Designing a minibinder for a Mesorhizobium multiubiquitin domain-containing protein

The target is a multiubiquitin domain-containing protein from an unclassified Mesorhizobium, possibly a single domain of it.

Target sequence: MSDEMKTDGADDDHGHHGGDQKIDIKIDRETFKVDKERMTGHELRLLPTPPVGLERDFFEVVPGGSDRKIAETDVVELKNGMRFFTAPAQINPGCEG

Starting binder sequence: SLKRRIVEAMSNLFNVIDDISEKEVVSEEDLKWYEAVYNQIESVLKSVAKYGVVKGLGPKVLYLQEQRIDLKAYIEMKKAQ

The predicted pose of the binder on its target:
Amino acid sequence: MSDEMKTDGADDDHGHHGGDQKIDIKIDRETFKVDKERMTGHELRLLPTPPVGLERDFFEVVPGGSDRKIAETDVVELKNGMRFFTAPAQINPGCEG
Amino acid sequence: SLKRRIVEAMSNLFNVIDDISEKEVVSEEDLKWYEAVYNQIESVLKSVAKYGVVKGLGPKVLYLQEQRIDLKAYIEMKKAQ
């Protein structure tokens, strides 16, 4: 009955358990481990404590110097090592809500 | 061009700042590195201020200003331990 107990990466190495896979991202200087490959700007804003409010804009740092502003409704495809930052929202266009 | 150099320097700072993770144990070598990063932030911010308006960089400047303050406070706190 003991044809195999545990011994070896029976589970832990076996699966690309999609739902268990974690992606490391940074928002400002904090690292977050998320288990989703796609998140909206709204969802990303909820990761920090406290959540990032609308008084701050949310950007992705893009190599090469051109940041990408992330709207709350934008869907971001997450990859390990992605980095985001926040900054006070611009007054003129800021949330012409 | 000078604008392009400033933009690239800011991008480098973001990569470097991204590598500064909070650590429970901070070595003396870490502190030297944090000081170097602080000085680099200060240098870039001075260059931006001296150069004037750089379109599209306002948010990065604001972020770096906040990071400069936080990093300085962090360095001072760890030195006092």

All structures and effects described here come from computation, and none from experiment.

1. What happens when the binder's serine 11 is changed to lysine and aspartate 18 to histidine? Both lie in helix 1, where Ser11 has no steady contact and Asp18 rests against the target's Lys26, with a backbone hydrogen bond. Predicted affinity decreases, so the starting design remains the current lead. No reliable binding pose emerges. Removing an acid beside a target lysine may be unfavorable, although either mutation could be responsible.

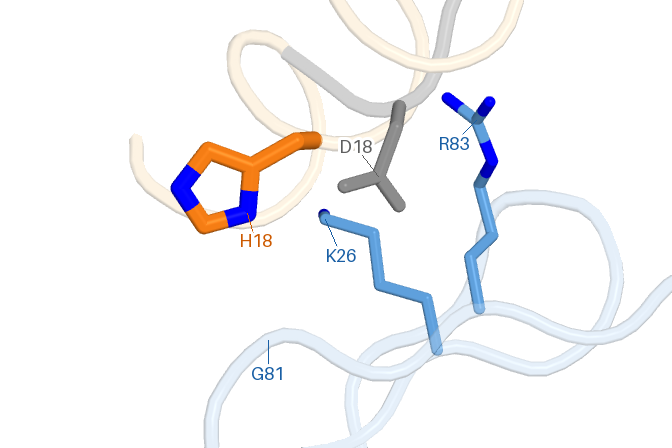
Aspartate 18 to histidine, overlaid on the earlier pose near the target's Lys26 and Arg83, with the old side chain gray, the new one orange and target residues blue. Only one of the repeated predictions is pictured each time, with dashes for its possible hydrogen bonds; the discussion ignores those that don't recur across predictions.

2. How does the binder fare with proline 59 to arginine and tyrosine 63 to glutamate, both in helix 3? Pro59 lies against the target's Phe59 and Phe85, and Tyr63 against its Asp28 and Phe85. This design comes out behind in the prediction and has no dependable pose. Charged side chains probably cover these aromatic strand residues poorly.

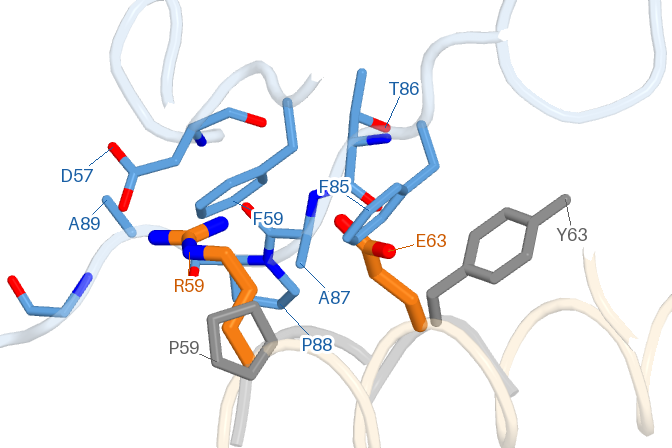
Proline 59 to arginine and tyrosine 63 to glutamate, overlaid on the earlier pose near the target's Phe59 and Phe85.

3. What follows from isoleucine 17 to glutamate and glutamate 66 to glutamine? Ile17, in helix 1, touches the target's Arg29, while Glu66, in helix 3, forms a salt bridge with its Arg56. Predicted binding is reduced, and the binder's placement becomes uncertain. Neutral glutamine cannot keep the salt bridge, and glutamate may not replace isoleucine's nonpolar contact.

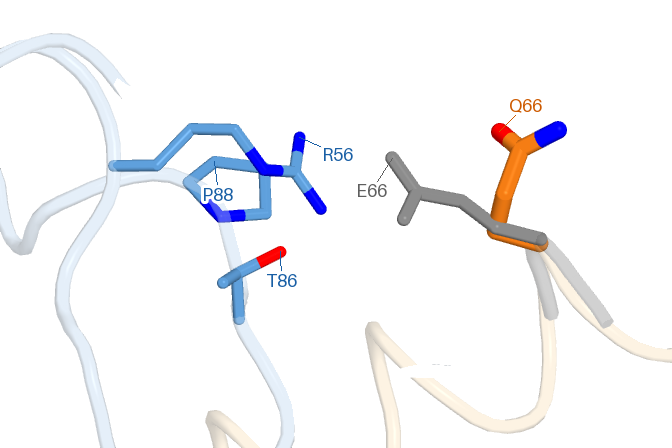
Glutamate 66 to glutamine, overlaid on the earlier pose near the target's Arg56 and Pro88.

4. What is the effect of phenylalanine 14 to isoleucine with glutamine 67 to alanine? Phe14, in helix 1, meets the target's Val61 and Phe85, and Gln67, in helix 3, leans on its Arg29. The pair is predicted to destabilize the complex. With no trustworthy pose, the cause is unclear, but isoleucine may fill this hydrophobic site less well than a flat ring.

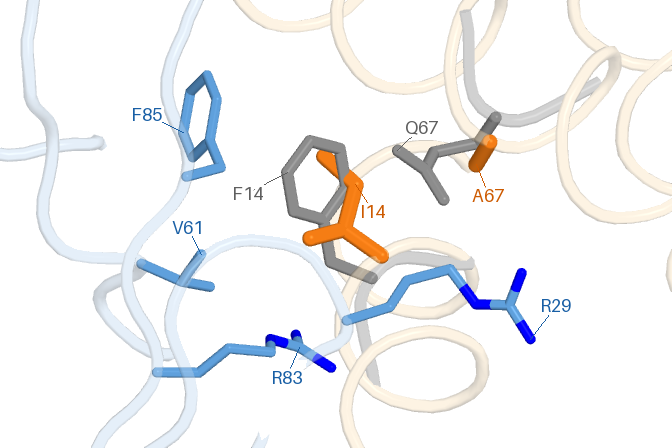
Phenylalanine 14 to isoleucine and glutamine 67 to alanine, overlaid on the earlier pose near the target's Val61, Phe85 and Arg29.

5. What about serine 21 to methionine with tyrosine 63 to glycine? Ser21, in helix 1, has no consistent partner, whereas Tyr63 touches the target's Asp28 and Phe85. Predicted affinity decreases, and no convincing pose is found. Glycine is the likelier cause, since it removes the whole side chain and tends to weaken helices.

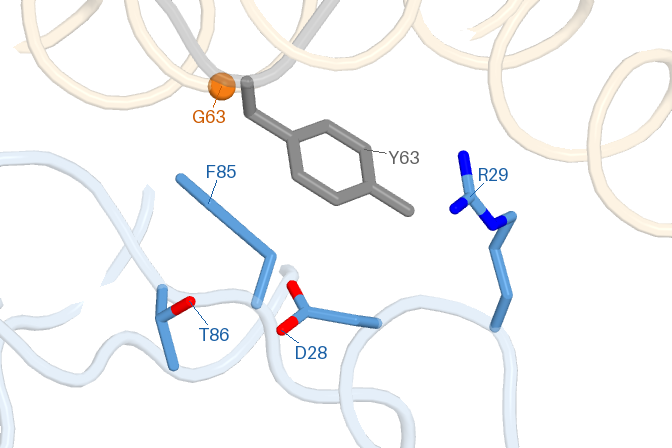
Tyrosine 63 to glycine, with the target's Asp28 and Phe85.

6. How do phenylalanine 14 to leucine and tyrosine 63 to aspartate affect the complex? Both original rings touch the target's Phe85, with Phe14 also reaching its Val61 and Tyr63 its Asp28. Predicted binding is reduced, again without a reliable pose. Losing both rings probably leaves Phe85 poorly covered, and the new aspartate may repel the target's Asp28.

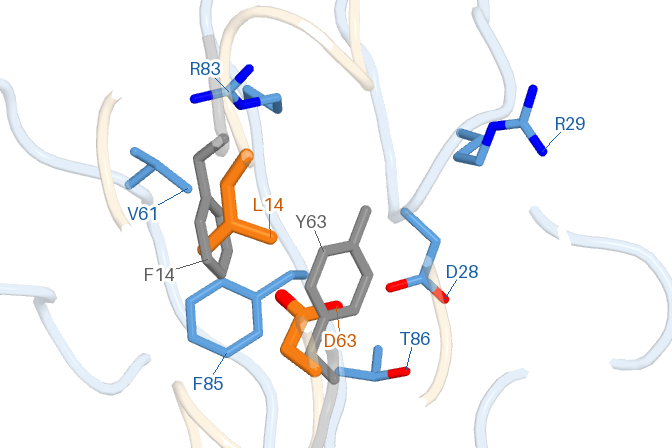
Phenylalanine 14 to leucine and tyrosine 63 to aspartate, overlaid on the earlier pose near the target's Val61, Phe85 and Asp28.

7. Where do leucine 62 to methionine and tyrosine 63 to glutamine leave the design? These helix 3 neighbors contact the target's Pro88 and its Asp28 and Phe85, respectively. The design falls behind in the prediction, with its docking unresolved. Even a neutral polar replacement for Tyr63 accompanies a loss, suggesting that the ring matters, though it is never changed alone.

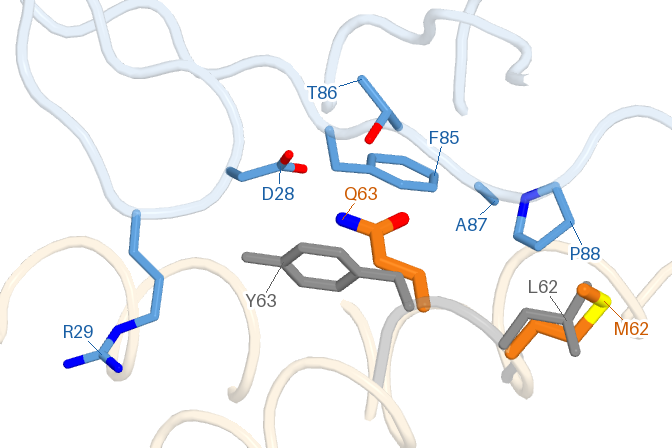
Leucine 62 to methionine and tyrosine 63 to glutamine, overlaid on the earlier pose near the target's Pro88, Asp28 and Phe85.

8. What comes of valine 7 to alanine and serine 11 to glutamate? Neither helix 1 residue is in steady contact with the target. Predicted affinity increases greatly, and this design becomes the current lead. The new residues make no steady contacts either. The binder's Met10 now meets the target's Phe85 in place of Phe14, while Asn15 and Asp18 lose their hydrogen bonds to the target's Arg83 and Lys26. These contacts do not explain the gain, though alanine and glutamate both favor helices more than the residues they replace.

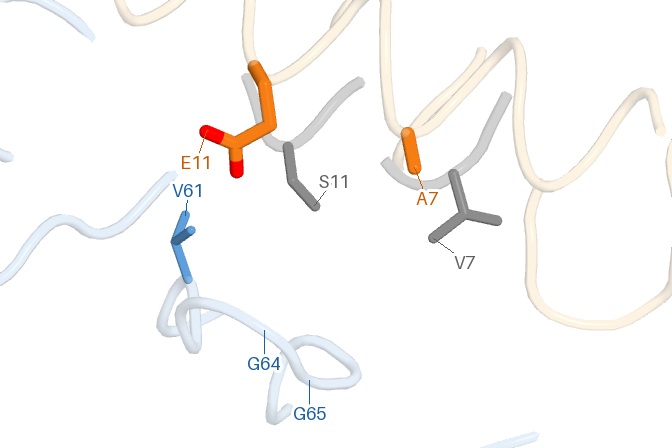
Valine 7 to alanine and serine 11 to glutamate, with the target's Val61, Gly64 and Gly65.

9. How does the current lead respond to glycine 58 to lysine and glutamine 67 to alanine? In helix 3, Gly58 has no regular partner and Gln67 touches the target's Arg29. Predicted binding is improved, so both mutations are carried forward. Lys58 just brushes the target's Gln90, and Ala67 gives up the Arg29 contact. Replacing glycine may steady the helix. Because Ala67 is tolerated here, suspicion in design 4 shifts toward the loss of Phe14.

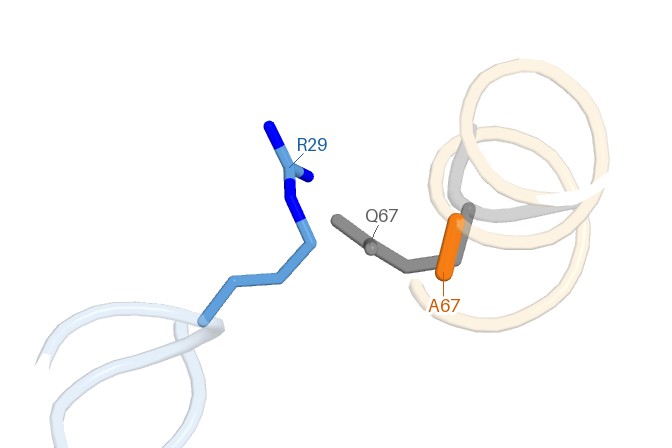
Glutamine 67 to alanine, with the target's Arg29.

10. What do glutamate 66 to threonine and aspartate 70 to glutamate do? Glu66 pairs with the target's Arg56 and touches its Pro88, while Asp70, further along helix 3, forms a salt bridge with its Arg29. They are predicted to destabilize the complex. Glu70 preserves the bridge to Arg29, but Thr66 holds neither of its predecessor's contacts, making the short, uncharged threonine the probable cause.

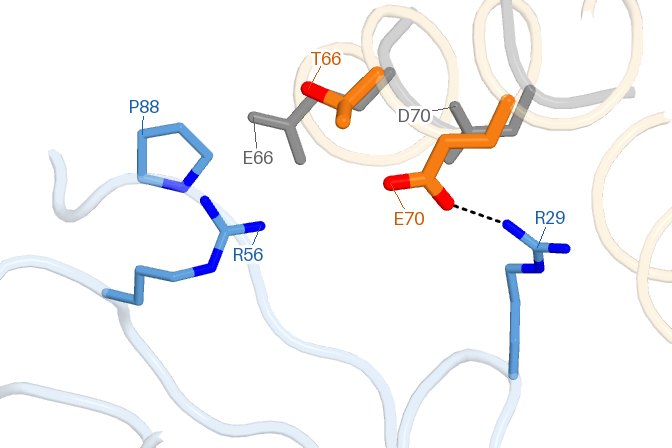
Glutamate 66 to threonine and aspartate 70 to glutamate, with the target's Arg56, Pro88 and Arg29.

11. What results from isoleucine 17 to glutamine and leucine 62 to valine? Ile17 sits against the target's Arg29, and Leu62 against its Pro88. Predicted affinity decreases sharply. Both replacements keep the same partners, but the binder shifts position. The contacts alone do not account for the drop; polar glutamine or the shorter, less helix-friendly valine may fit less snugly.

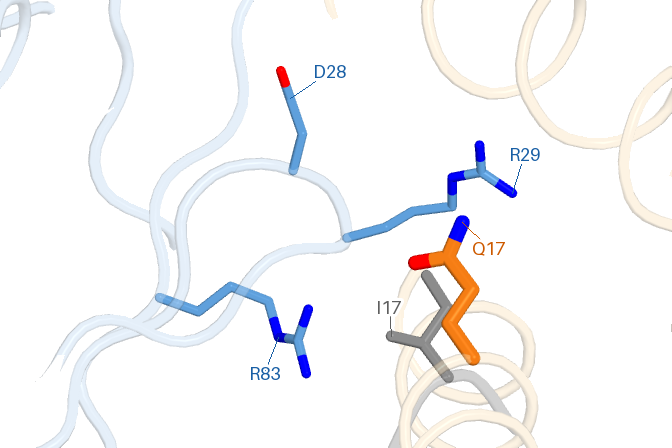
Isoleucine 17 to glutamine, with the target's Asp28, Arg29 and Arg83.

12. How does the prediction change with proline 59 to tyrosine and glutamate 66 to tyrosine? Pro59 contacts the target's Phe59, and Glu66 its Arg56 and Pro88. The design comes out far behind, with no credible pose. Like arginine earlier, tyrosine may be too large for the proline's site, and the charge that pairs with Arg56 is gone too.

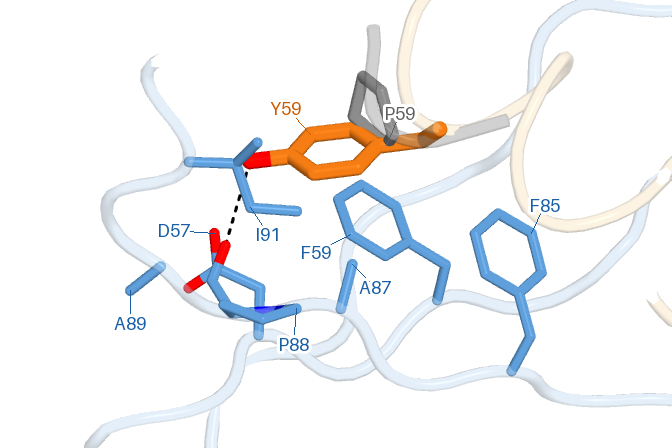
Proline 59 to tyrosine, with the target's Phe59, Phe85 and Pro88.

13. What happens with lysine 58 to glycine, its original identity, and glutamine 65 to lysine? Lys58 grazes the target's Gln90, while Gln65, also in helix 3, has no steady contact. Predicted binding is reduced. Gly58 makes a backbone hydrogen bond to the target's Glu96, and Lys65 finds no lasting partner. The result fits the idea that glycine loosens this helix, though Lys65 could contribute.

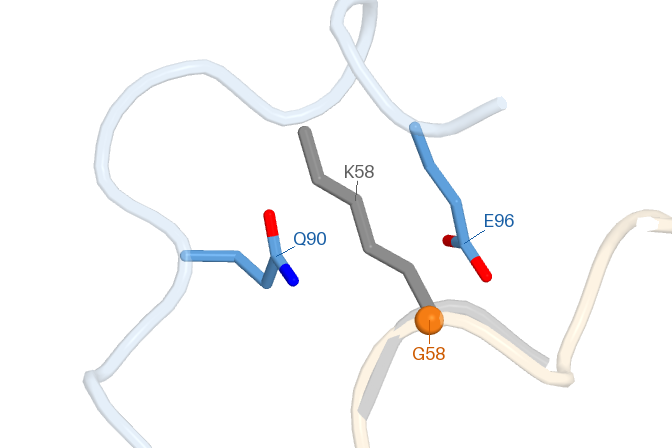
Lysine 58 to glycine, with the target's Gln90 and Glu96.

14. What is the outcome of glutamate 8 to leucine and serine 21 to methionine? In helix 1, Glu8 has no stable contact and Ser21 only skims the target's Lys26. The pair is predicted to stabilize the complex and gives the new current lead. The pose shifts: Leu8, Arg4 and Ala7 settle against the target's Gly64, Lys3 hydrogen-bonds to its Ser66, and Met21 meets its Arg29. Meanwhile Met10, Phe14 and Ile17 release the target's Phe85, Val61 and Arg29, respectively. Nonpolar side chains plausibly suit both the exposed glycine backbone and arginine's hydrocarbon stem. Met21's presence here also points to Gly63 as the problem in design 5.

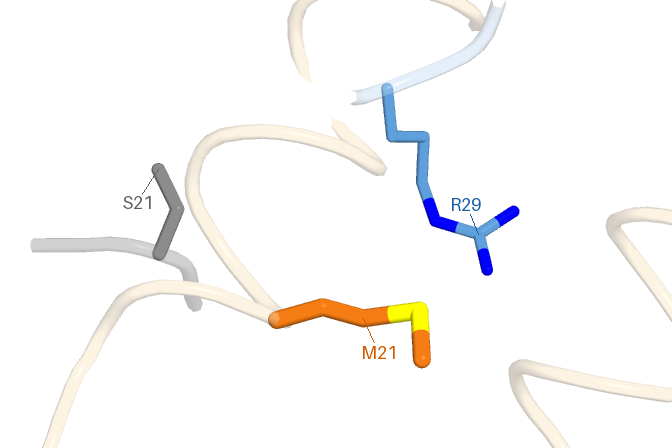
Serine 21 to methionine beside the target's Arg29, with the old binder overlaid on the new pose.

15. How do glycine 56 to tyrosine and lysine 60 to histidine compare with the current lead? Gly56, in a binder loop, lightly touches the target's Ser66 and Asp67. Lys60, in helix 3, contacts the target's Phe85, forms a salt bridge with its Asp67 and hydrogen-bonds to its Gly65 backbone. Predicted affinity decreases steeply. His60 still touches Asp67 and Phe85 but loses both polar bonds, and Tyr56 merely brushes Ser66. Histidine probably lacks the reach and charge needed, and the loop may also miss glycine's flexibility.

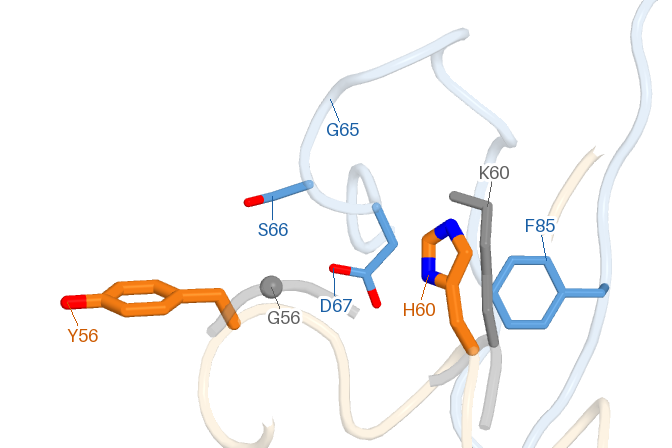
Glycine 56 to tyrosine and lysine 60 to histidine, with the target's Gly65, Ser66, Asp67 and Phe85.

16. What follows from leucine 57 to isoleucine and arginine 68 to lysine? In helix 3, Leu57 makes faint contact with the target's Gly65, and Arg68 has no steady partner. Predicted binding is greatly reduced. Neither new residue holds a contact. Phe14 gains contacts with the target's Val61 and Arg83, and Tyr63 a hydrogen bond to its Arg29, but Lys3, Arg4 and Ala7 detach from the target loop containing Gly64 and Ser66. These conservative mutations may act indirectly, by altering how the binder's helices sit together.

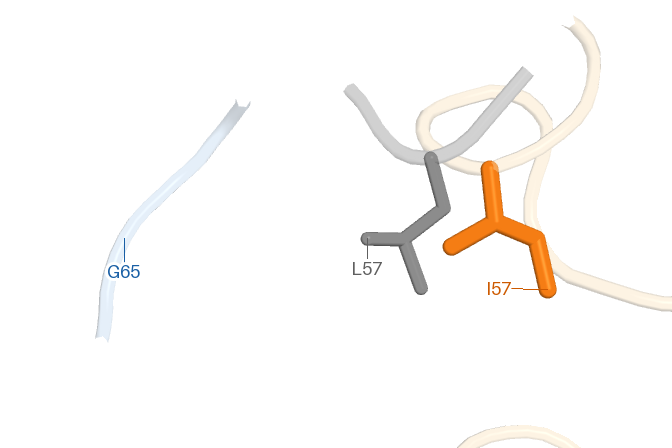
Leucine 57 to isoleucine, with the target's Gly65.

Design 14 is the best overall, far ahead of the start in the prediction and with a confidently modelled interface. It carries valine 7 to alanine, glutamate 8 to leucine, serine 11 to glutamate, serine 21 to methionine, glycine 58 to lysine and glutamine 67 to alanine.

Final binder sequence: SLKRRIALAMENLFNVIDDIMEKEVVSEEDLKWYEAVYNQIESVLKSVAKYGVVKGLKPKVLYLQEARIDLKAYIEMKKAQ

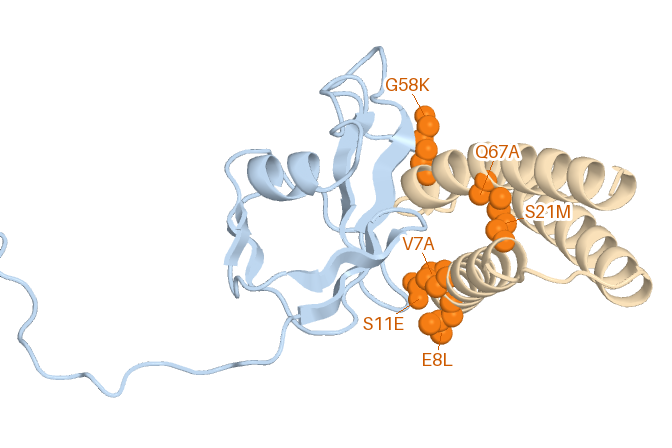
The whole final complex, with the target pale blue, the binder pale orange and side chains that differ from the start as orange spheres.

What does this target want from a binder? Since mutations come in pairs, each individual preference is an inference. The predictions favor covering the target's Phe85 and Phe59 with aromatic rings at binder positions 14 and 63 and a compact proline at 59, alongside Leu62 against the target's Ala87 and Pro88. Around this patch they favor complementary charges: Lys60 for the target's Asp67, Glu66 for its Arg56, Asp18 for its Lys26 and Arg83, and an acid at 70 for its Arg29.

They also favor laying helix 1 along the target's loop from Val61 to Ser66, through Lys3, Arg4, Ala7, Leu8 and Glu11, whose final contacts include a hydrogen bond to the target's Gly64 backbone. Nonpolar Met21 suits the target's Arg29, and Lys58 offers a hydrogen bond to its Gln90.

The predictions argue against removing either aromatic ring, enlarging Pro59, neutralizing Lys60 or Glu66, making position 17 polar, or putting glycine at 58 or 63. Even mild substitutions away from the main contacts deserve caution if they pull helix 1 off the target's loop.